User: The target is carcinoembryonic antigen-related cell adhesion molecule 21-like from Phyllostomus, possibly a single domain of it.

Target sequence: MKHSGIYTVLVQLQGCQKMIACGQLTVYPLMRAPTLLASNTTVTENKDAVVLTCYTNSHDIQWFFKGRSLMLTERMELSRDRRNLTIYPVLREDSGDYQCKAFNPMCSAISASLALDVKFE

Starting antibody Fv, with each chain numbered sequentially: VH: QVKLQQSGAEFVKAGASVKLSCKTSGYTFTSGYIHWVKQSPGQGLEWIGEIGILYDYTNYNQKFKGKATLTVDKSSSTAYMHLNSLTSEDSAVYYCTSRGEDSDSWGQGTTVTVSS VL: DIELTQSPLSLPVSLGDQASISCTSSQSLDLGNGNNSLHWYLQKPGQSPKLLIYTVSNLASGVPDRFSGSGSGTDFTLKISRVEAADLGIYFCSQTRLGRETFGGGTKLEIK

The two are predicted to dock like this:
């Protein structure tokens, strides 16, 4: 916060845009990969709920399922800050790998995959 | 605090198109999404859709697919909504809003008046 | 889509009265974990809507504690313990299941 002013800056990080500016400098922290955790990674179809939580200092989060941007179903809810994904009831098609990706204006970082295993009869 | 400044009132003929703007003051202070809401005469509210500021994401109310197109210019931090094929039913106040967990920021609204 | 029905449509009050506004959903808003994605907004005359209550009962930042929310499933209530002039306007409930928002038709709180 003390470092605002008129600067010329080149920033180049993995997953980050290069920025060259003559003007007001806004300093962003380095992006760490978010940590994605589940309330339980093995759950029972039609019985259990699961909450996936994306831990990050970033304000912007994108969710992925099986490597694609997550499409919300009628059984899914994101918290208002999008850090919590709730699935209830879980179905067998919810099994698979989940990730969250955190952003700031300069760069992004993606979490390790979290495997959800939905058991069924 | 996110501040949202919307473009001025629009007076257009039926059949025309209009592009509304919503300039944000920074990225960081609620969420990275801009929502658009229509308020019809008689005070009804309808959610139109949402757009991600920093990445390629849109989510539309099915009623407004084909009517509204949401875009963002990341370099100016400005969200846009394009409304096509205007009819009198499109006359309304249109809001942009940025939503956090326990607070919202709303633009002042843009009035669109469609004449025959 | 999930429809929200508000009652009453108009609520005339005297300052200092208690007020109660109902919102009924066409489908349950319970996510199976006790969380319900129902929110309340106030639109004062000439202003944009402002969040009052999120997730049934949580006061938004800066909202006084004379406002409260309750309910679950399909039936929800907003209460104002002592109405002040600043509380006049139109109240909307909204729901956000599946990341898709719908609003109730509004309740106008006005002086009788």

Expert: All structures and binding effects here are model predictions, and experiments might show something different.

User: Rate heavy Y55L as positive, negative or null for affinity.

Expert: Null, most likely. In CDR-H2, heavy Y55 hydrogen-bonds to the backbone of target I61 and rests against target Q62 and F103. Leucine cannot make that bond but keeps the packing, while light H39 gains contact with target R80. The tyrosine's hydrogen bond appears dispensable, and the starting design remains the parent.

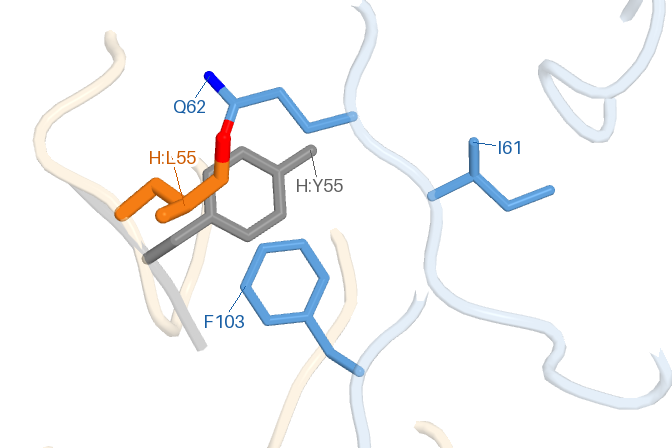
Heavy Y55L beside target I61, Q62 and F103, with the old side chain gray, the new one orange and target residues blue. In every panel, a dashed line is a polar contact in that particular model; some don't hold up in repeat predictions, and the text doesn't count them.

User: Is heavy Y55T likely to make the binder stickier toward the target?

Expert: No, likely unchanged. The smaller threonine gives up target I61 and Q62 and keeps only F103. The backbone of heavy F29 picks up a hydrogen bond to target H59, which may offset the loss. The parent keeps its tyrosine.

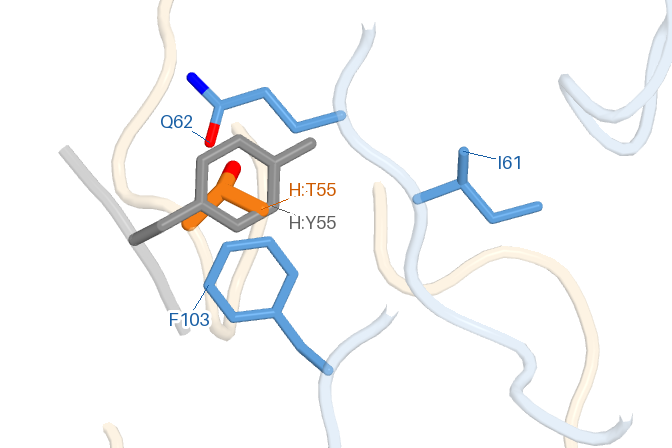
Heavy Y55T with target I61, Q62 and F103.

User: Say what heavy T28A does to the interaction with the target.

Expert: Nothing notable; the interaction is predicted to hold. Heavy T28, in CDR-H1, only grazes target H59, and alanine makes no lasting contact. Light H39 again meets target R80. The threonine side chain seems to contribute little, and the replacement is not kept.

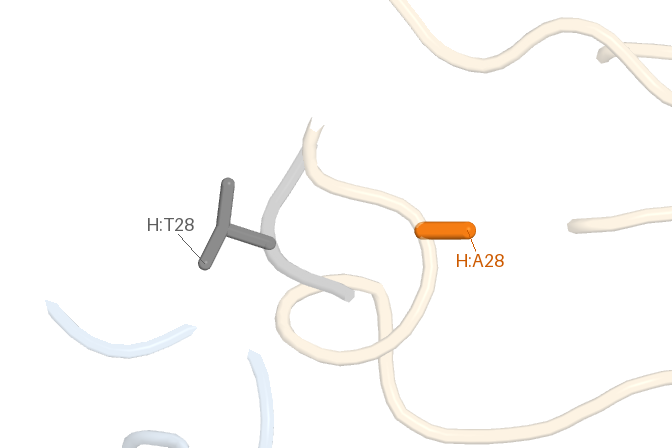
Heavy T28A, with the old binder laid onto the new pose and no target residue near enough to draw.

User: Is heavy S31K an upgrade over the parent for binding?

Expert: No, it's a predicted downgrade. Heavy S31, also in CDR-H1, lies at the edge of target H59 and D60. Lysine might seem a good partner for the aspartate, but this mutant has no reliable modelled pose, so its contacts cannot explain the result. A long side chain may simply not fit here. Serine stays.

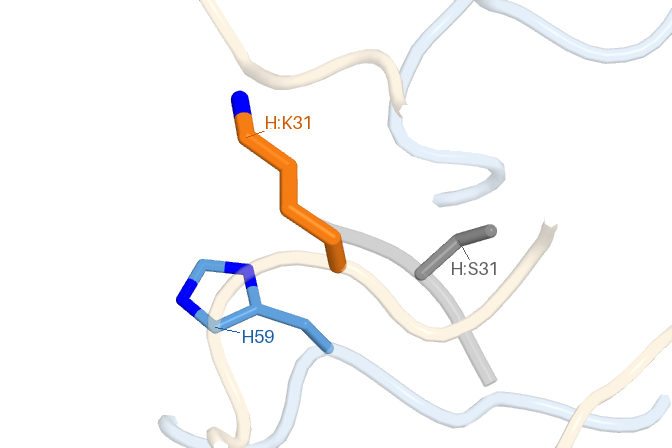
Heavy S31K near target H59.

User: Is binding lower or higher after heavy G32S?

Expert: Neither; it is computed to be essentially the same. Heavy G32 hydrogen-bonds to target D60 through its backbone. Serine preserves that and adds a side-chain hydrogen bond and packing with the same aspartate. Meanwhile, light H39 takes over from light Y54 against target R80. The added contacts bring no clear benefit, and the parent is unchanged.

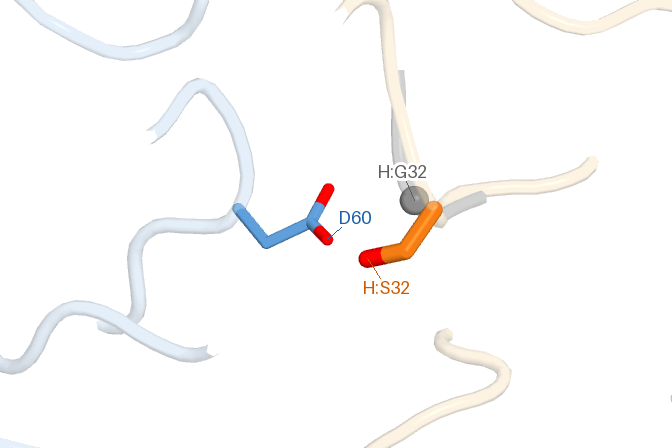
Heavy G32S with target D60.

User: Gain, loss or no change from heavy Y33D?

Expert: A predicted loss. Heavy Y33 reaches from CDR-H1 to hydrogen-bond with the backbone of target I61, and it lies against target R82. With aspartate, the complex cannot be placed with confidence. Its charge could suit the arginine, but it probably lacks the reach and broad ring surface needed to serve both partners. Tyrosine stays.

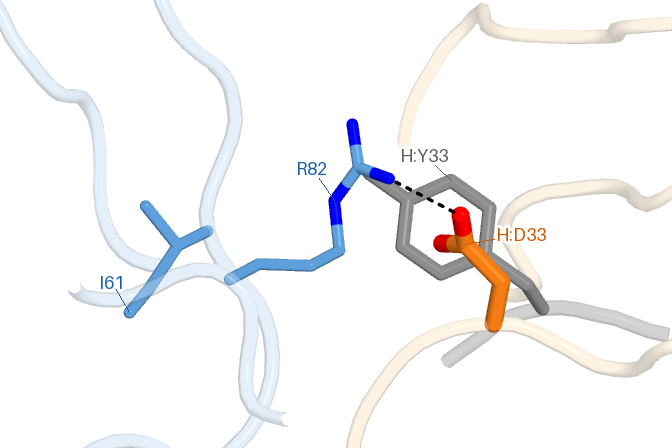
Heavy Y33D with target I61 and R82.

User: How would you rate heavy I53R for affinity?

Expert: Positive, most likely. Heavy I53, in CDR-H2, has no persistent contact with the target. Arginine just reaches target D60, and nearby heavy Y55 now packs against target I61. The direct contact is slight, but a positive charge near the aspartate plausibly helps. This mutant becomes the parent.

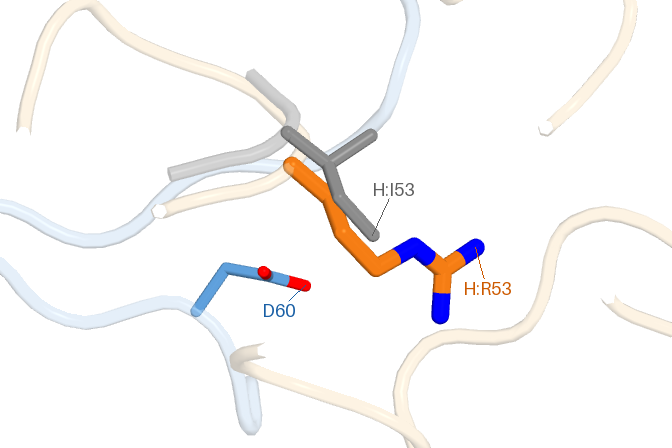
Heavy I53R near target D60.

User: With heavy R53 in place, is heavy Y55L likely to make the binder stickier?

Expert: No, likely unchanged. Leucine holds on to target Q62 and F103 but loses both the hydrogen bond and the packing at I61. Heavy G32 gains a backbone-to-backbone bond with target H59, and heavy R99 comes away from target R80. Leucine again looks like an even trade, so the parent keeps heavy Y55.

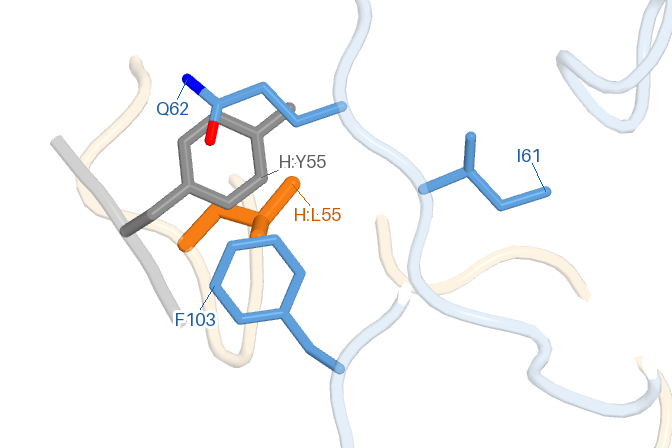
Heavy Y55L in the heavy R53 background, with target I61, Q62 and F103.

User: What does light N33V do to the interaction?

Expert: It is predicted to tighten it. Light N33, in CDR-L1, only brushes target V51 and T86, whereas valine sits against the ring of target Y88. Light L31 trades target E77 for R75, T86 and Y88. Light T96 loses a hydrogen bond to target E77, and heavy R99 loses contact with target R80. The new nonpolar packing around Y88 seems to outweigh those losses, and light V33 is carried forward.

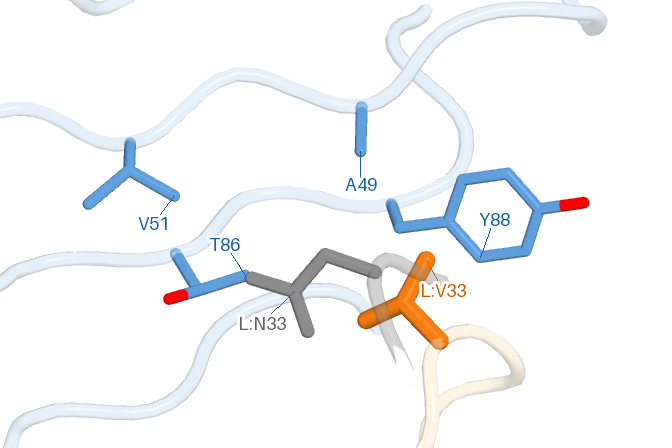
Light N33V with target A49, V51, T86 and Y88.

User: Is light Y54S an upgrade over this parent?

Expert: No, it's expected to be a downgrade. Light Y54 is a framework residue lying against target R80, and serine hardly reaches that arginine. Heavy E101 also loses hydrogen bonds to target R80 and D81, though heavy F29 gains one to target H59. The ring probably helps seat R80 between the two antibody chains. The replacement is dropped.

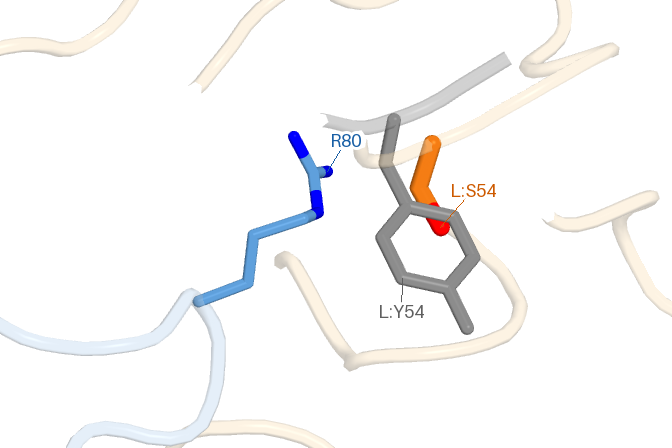
Light Y54S with target R80.

User: Does binding go down or up after heavy L54G?

Expert: Neither; the prediction is essentially the same. Heavy L54, in CDR-H2, nestles among target D60, F103, N104 and P105. Glycine exchanges all that for a backbone hydrogen bond to D60. Heavy F29 gains a bond to target H59, but heavy Y55 lets go of target I61 and heavy E101 loses its bond to target D81. The contacts don't explain why so much can go at so little cost. The parent retains leucine.

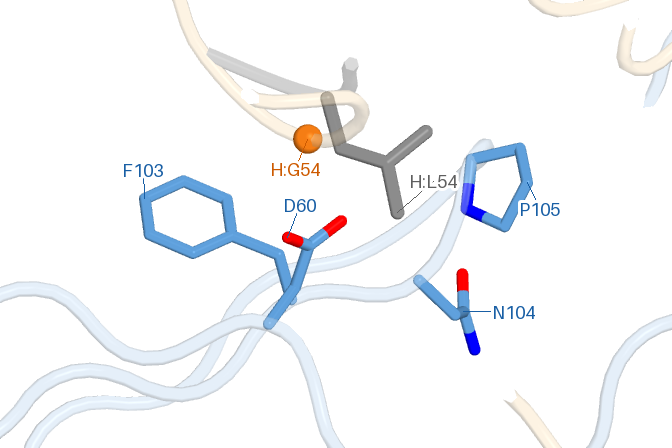
Heavy L54G with target D60, F103, N104 and P105.

User: Gain, loss or no change from heavy G100P?

Expert: A loss, by the prediction. The backbone of heavy G100, in CDR-H3, hydrogen-bonds to target R80, and proline keeps only a faint contact. Heavy D104 loses its salt bridge to R80, heavy E101 loses a bond to that residue's backbone, and light L31 leaves target R75. Heavy G32 gains a bond to target D60. Proline's rigid ring probably disturbs the loop shape that holds R80, so glycine stays.

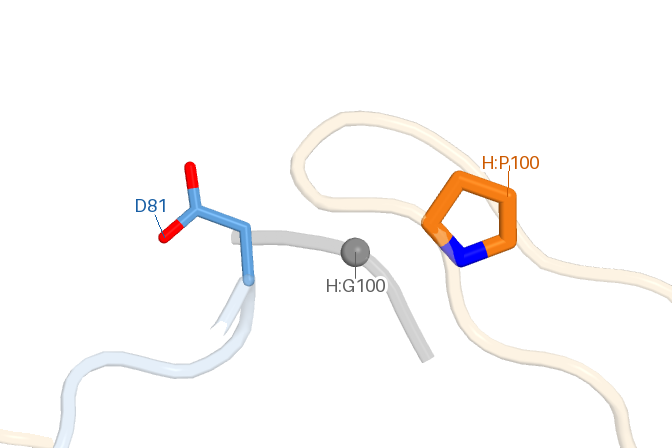
Heavy G100P near target D81.

User: Rate light G99L as positive, negative or null for affinity.

Expert: Positive, most likely. Light G99, in CDR-L3, scarcely meets target L72. Leucine packs against both L72 and R82, probably filling space that glycine leaves empty. The predicted improvement comes even though heavy E101 loses hydrogen bonds to the backbone of target R80 and D81, and light N35 loses one to target T86. This mutant is the new parent.

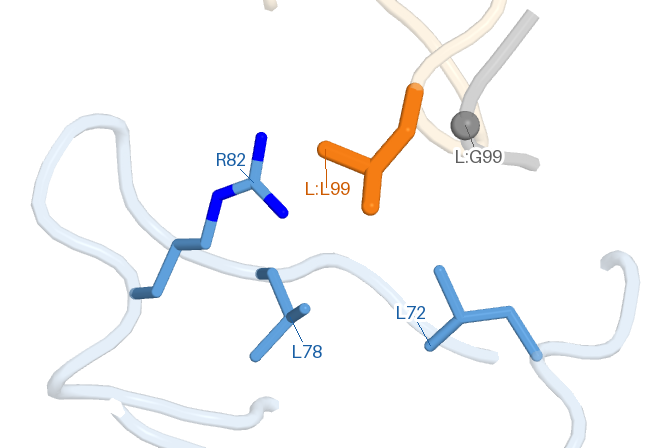
Light G99L with target L72, L78 and R82.

User: Is heavy F29I likely to make the binder stickier?

Expert: No, likely unchanged. Heavy F29, in CDR-H1, leans on target Y28 and P105 in the parent, while isoleucine only skims target H59. Light S37 gains a hydrogen bond to target E77, and heavy Y55 loses its packing with target I61. The phenylalanine's contacts appear inessential, but the replacement offers no advantage and is not kept.

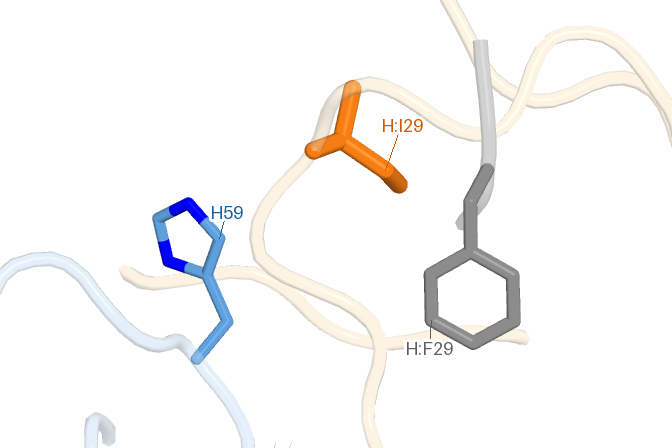
Heavy F29I near target H59, with the old binder laid onto the new pose.

User: Say what light R97L does to the interaction.

Expert: It is predicted to loosen it greatly. From CDR-L3, light R97 forms salt bridges with target E74 and E77 and hydrogen-bonds to the backbone of target E74 and M76. Leucine can do none of this and retains only a marginal contact with E77. Light V33 also leaves target Y88, and light L31 shifts from target R75 to E77. Heavy E101 regains its bonds to the backbone of target R80 and D81, but these fail to compensate. The arginine looks like an anchor on this acidic patch, and it stays.

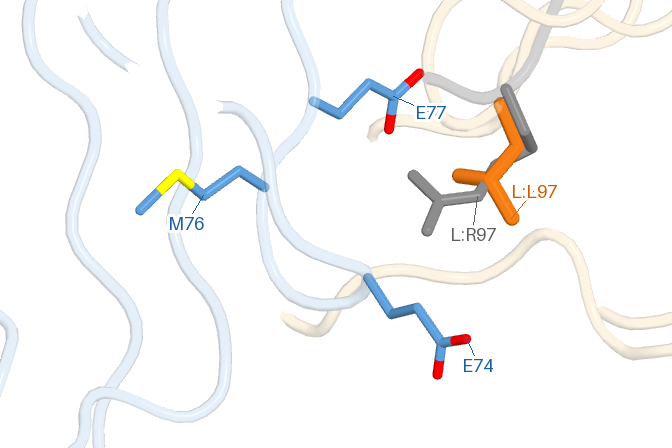
Light R97L with target E74, M76 and E77.

User: Is light R100F an upgrade over the parent?

Expert: No, it's a sideways move in the prediction. Light R100, in the same loop, has only a glancing contact with target E74, and phenylalanine finds no stable partner. Light N35 recovers its hydrogen bond to target T86. Unlike light R97, this arginine seems too peripheral for its charge to matter. The parent is unchanged.

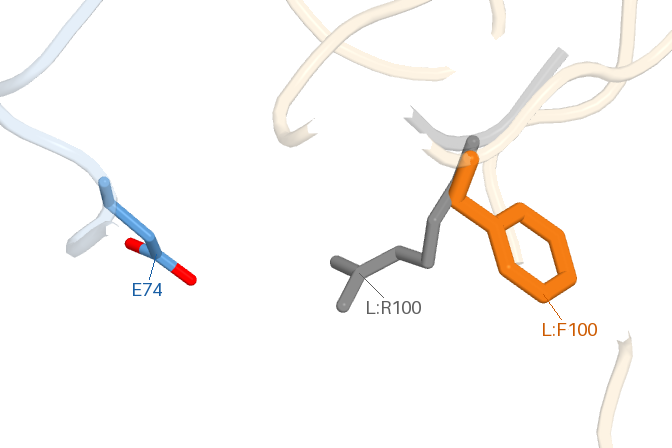
Light R100F near target E74.

User: Is binding lower or higher after heavy Y55I?

Expert: Higher, as modelled. Isoleucine gives up the tyrosine's hydrogen bond to target I61 but keeps the packing with I61, Q62 and F103 and extends it to D60. Heavy Y27 also gains hydrogen bonds to target S58 and the F103 backbone, along with packing against P105.

Leucine and threonine bring no predicted gain here, so neither greasiness nor branching near the backbone seems sufficient alone. Isoleucine's particular shape may fit better, although those mutants come from earlier parents and the comparison is imperfect. Heavy I55 is kept.

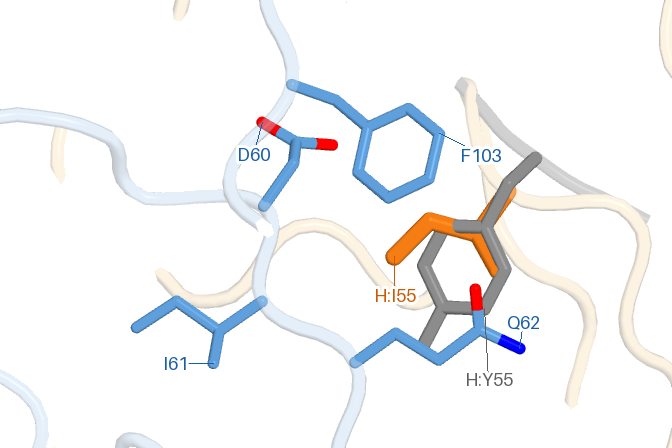
Heavy Y55I with target D60, I61, Q62 and F103.

User: Which design is best overall?

Expert: The one combining heavy I53R and Y55I with light N33V and G99L. It is predicted to bind far better than the starting design, with a confidently modelled interface in which heavy R53 forms a salt bridge with target D60.

Final sequences: VH: QVKLQQSGAEFVKAGASVKLSCKTSGYTFTSGYIHWVKQSPGQGLEWIGEIGRLIDYTNYNQKFKGKATLTVDKSSSTAYMHLNSLTSEDSAVYYCTSRGEDSDSWGQGTTVTVSS VL: DIELTQSPLSLPVSLGDQASISCTSSQSLDLGVGNNSLHWYLQKPGQSPKLLIYTVSNLASGVPDRFSGSGSGTDFTLKISRVEAADLGIYFCSQTRLLRETFGGGTKLEIK

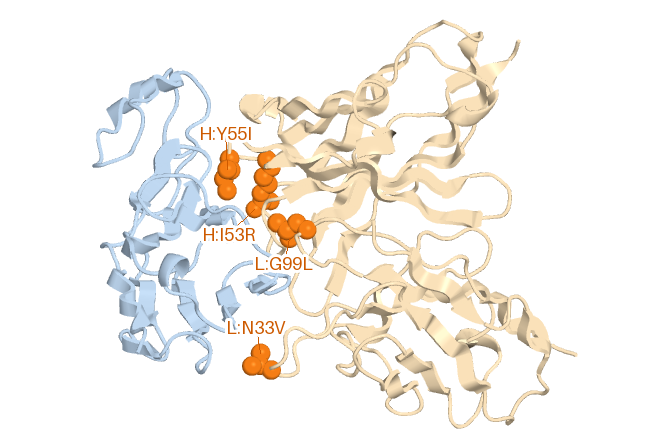
The whole final complex, with the target pale blue, the binder pale orange and side chains that differ from the start as orange spheres.

User: What does this target want from a binder?

Expert: The predictions favor well-placed charges supported by nonpolar packing. Target E74 and E77 call for arginine at light 97, whose replacement causes the largest predicted loss. Target R80 is best held by a flexible glycine at heavy 100, an acidic partner at heavy D104 and the ring of light Y54. Heavy Y33 spans target I61 and R82, and heavy E50 pairs with that arginine's charge.

The predicted gains come from arginine at heavy 53 near target D60, and from aliphatic side chains that fit their surroundings: valine at light 33 against target Y88, leucine at light 99 against target L72 and R82, and isoleucine at heavy 55 against target D60, I61, Q62 and F103. Heavy 28, 29, 32 and 54 and light 100 tolerate the replacements tried.

The predictions argue against removing the charge at light 97, putting proline at heavy 100, or swapping the tyrosines at heavy 33 and light 54 for small polar residues. They also disfavor adding a charge merely because an opposite one is nearby, as with lysine at heavy 31 or aspartate at heavy 33.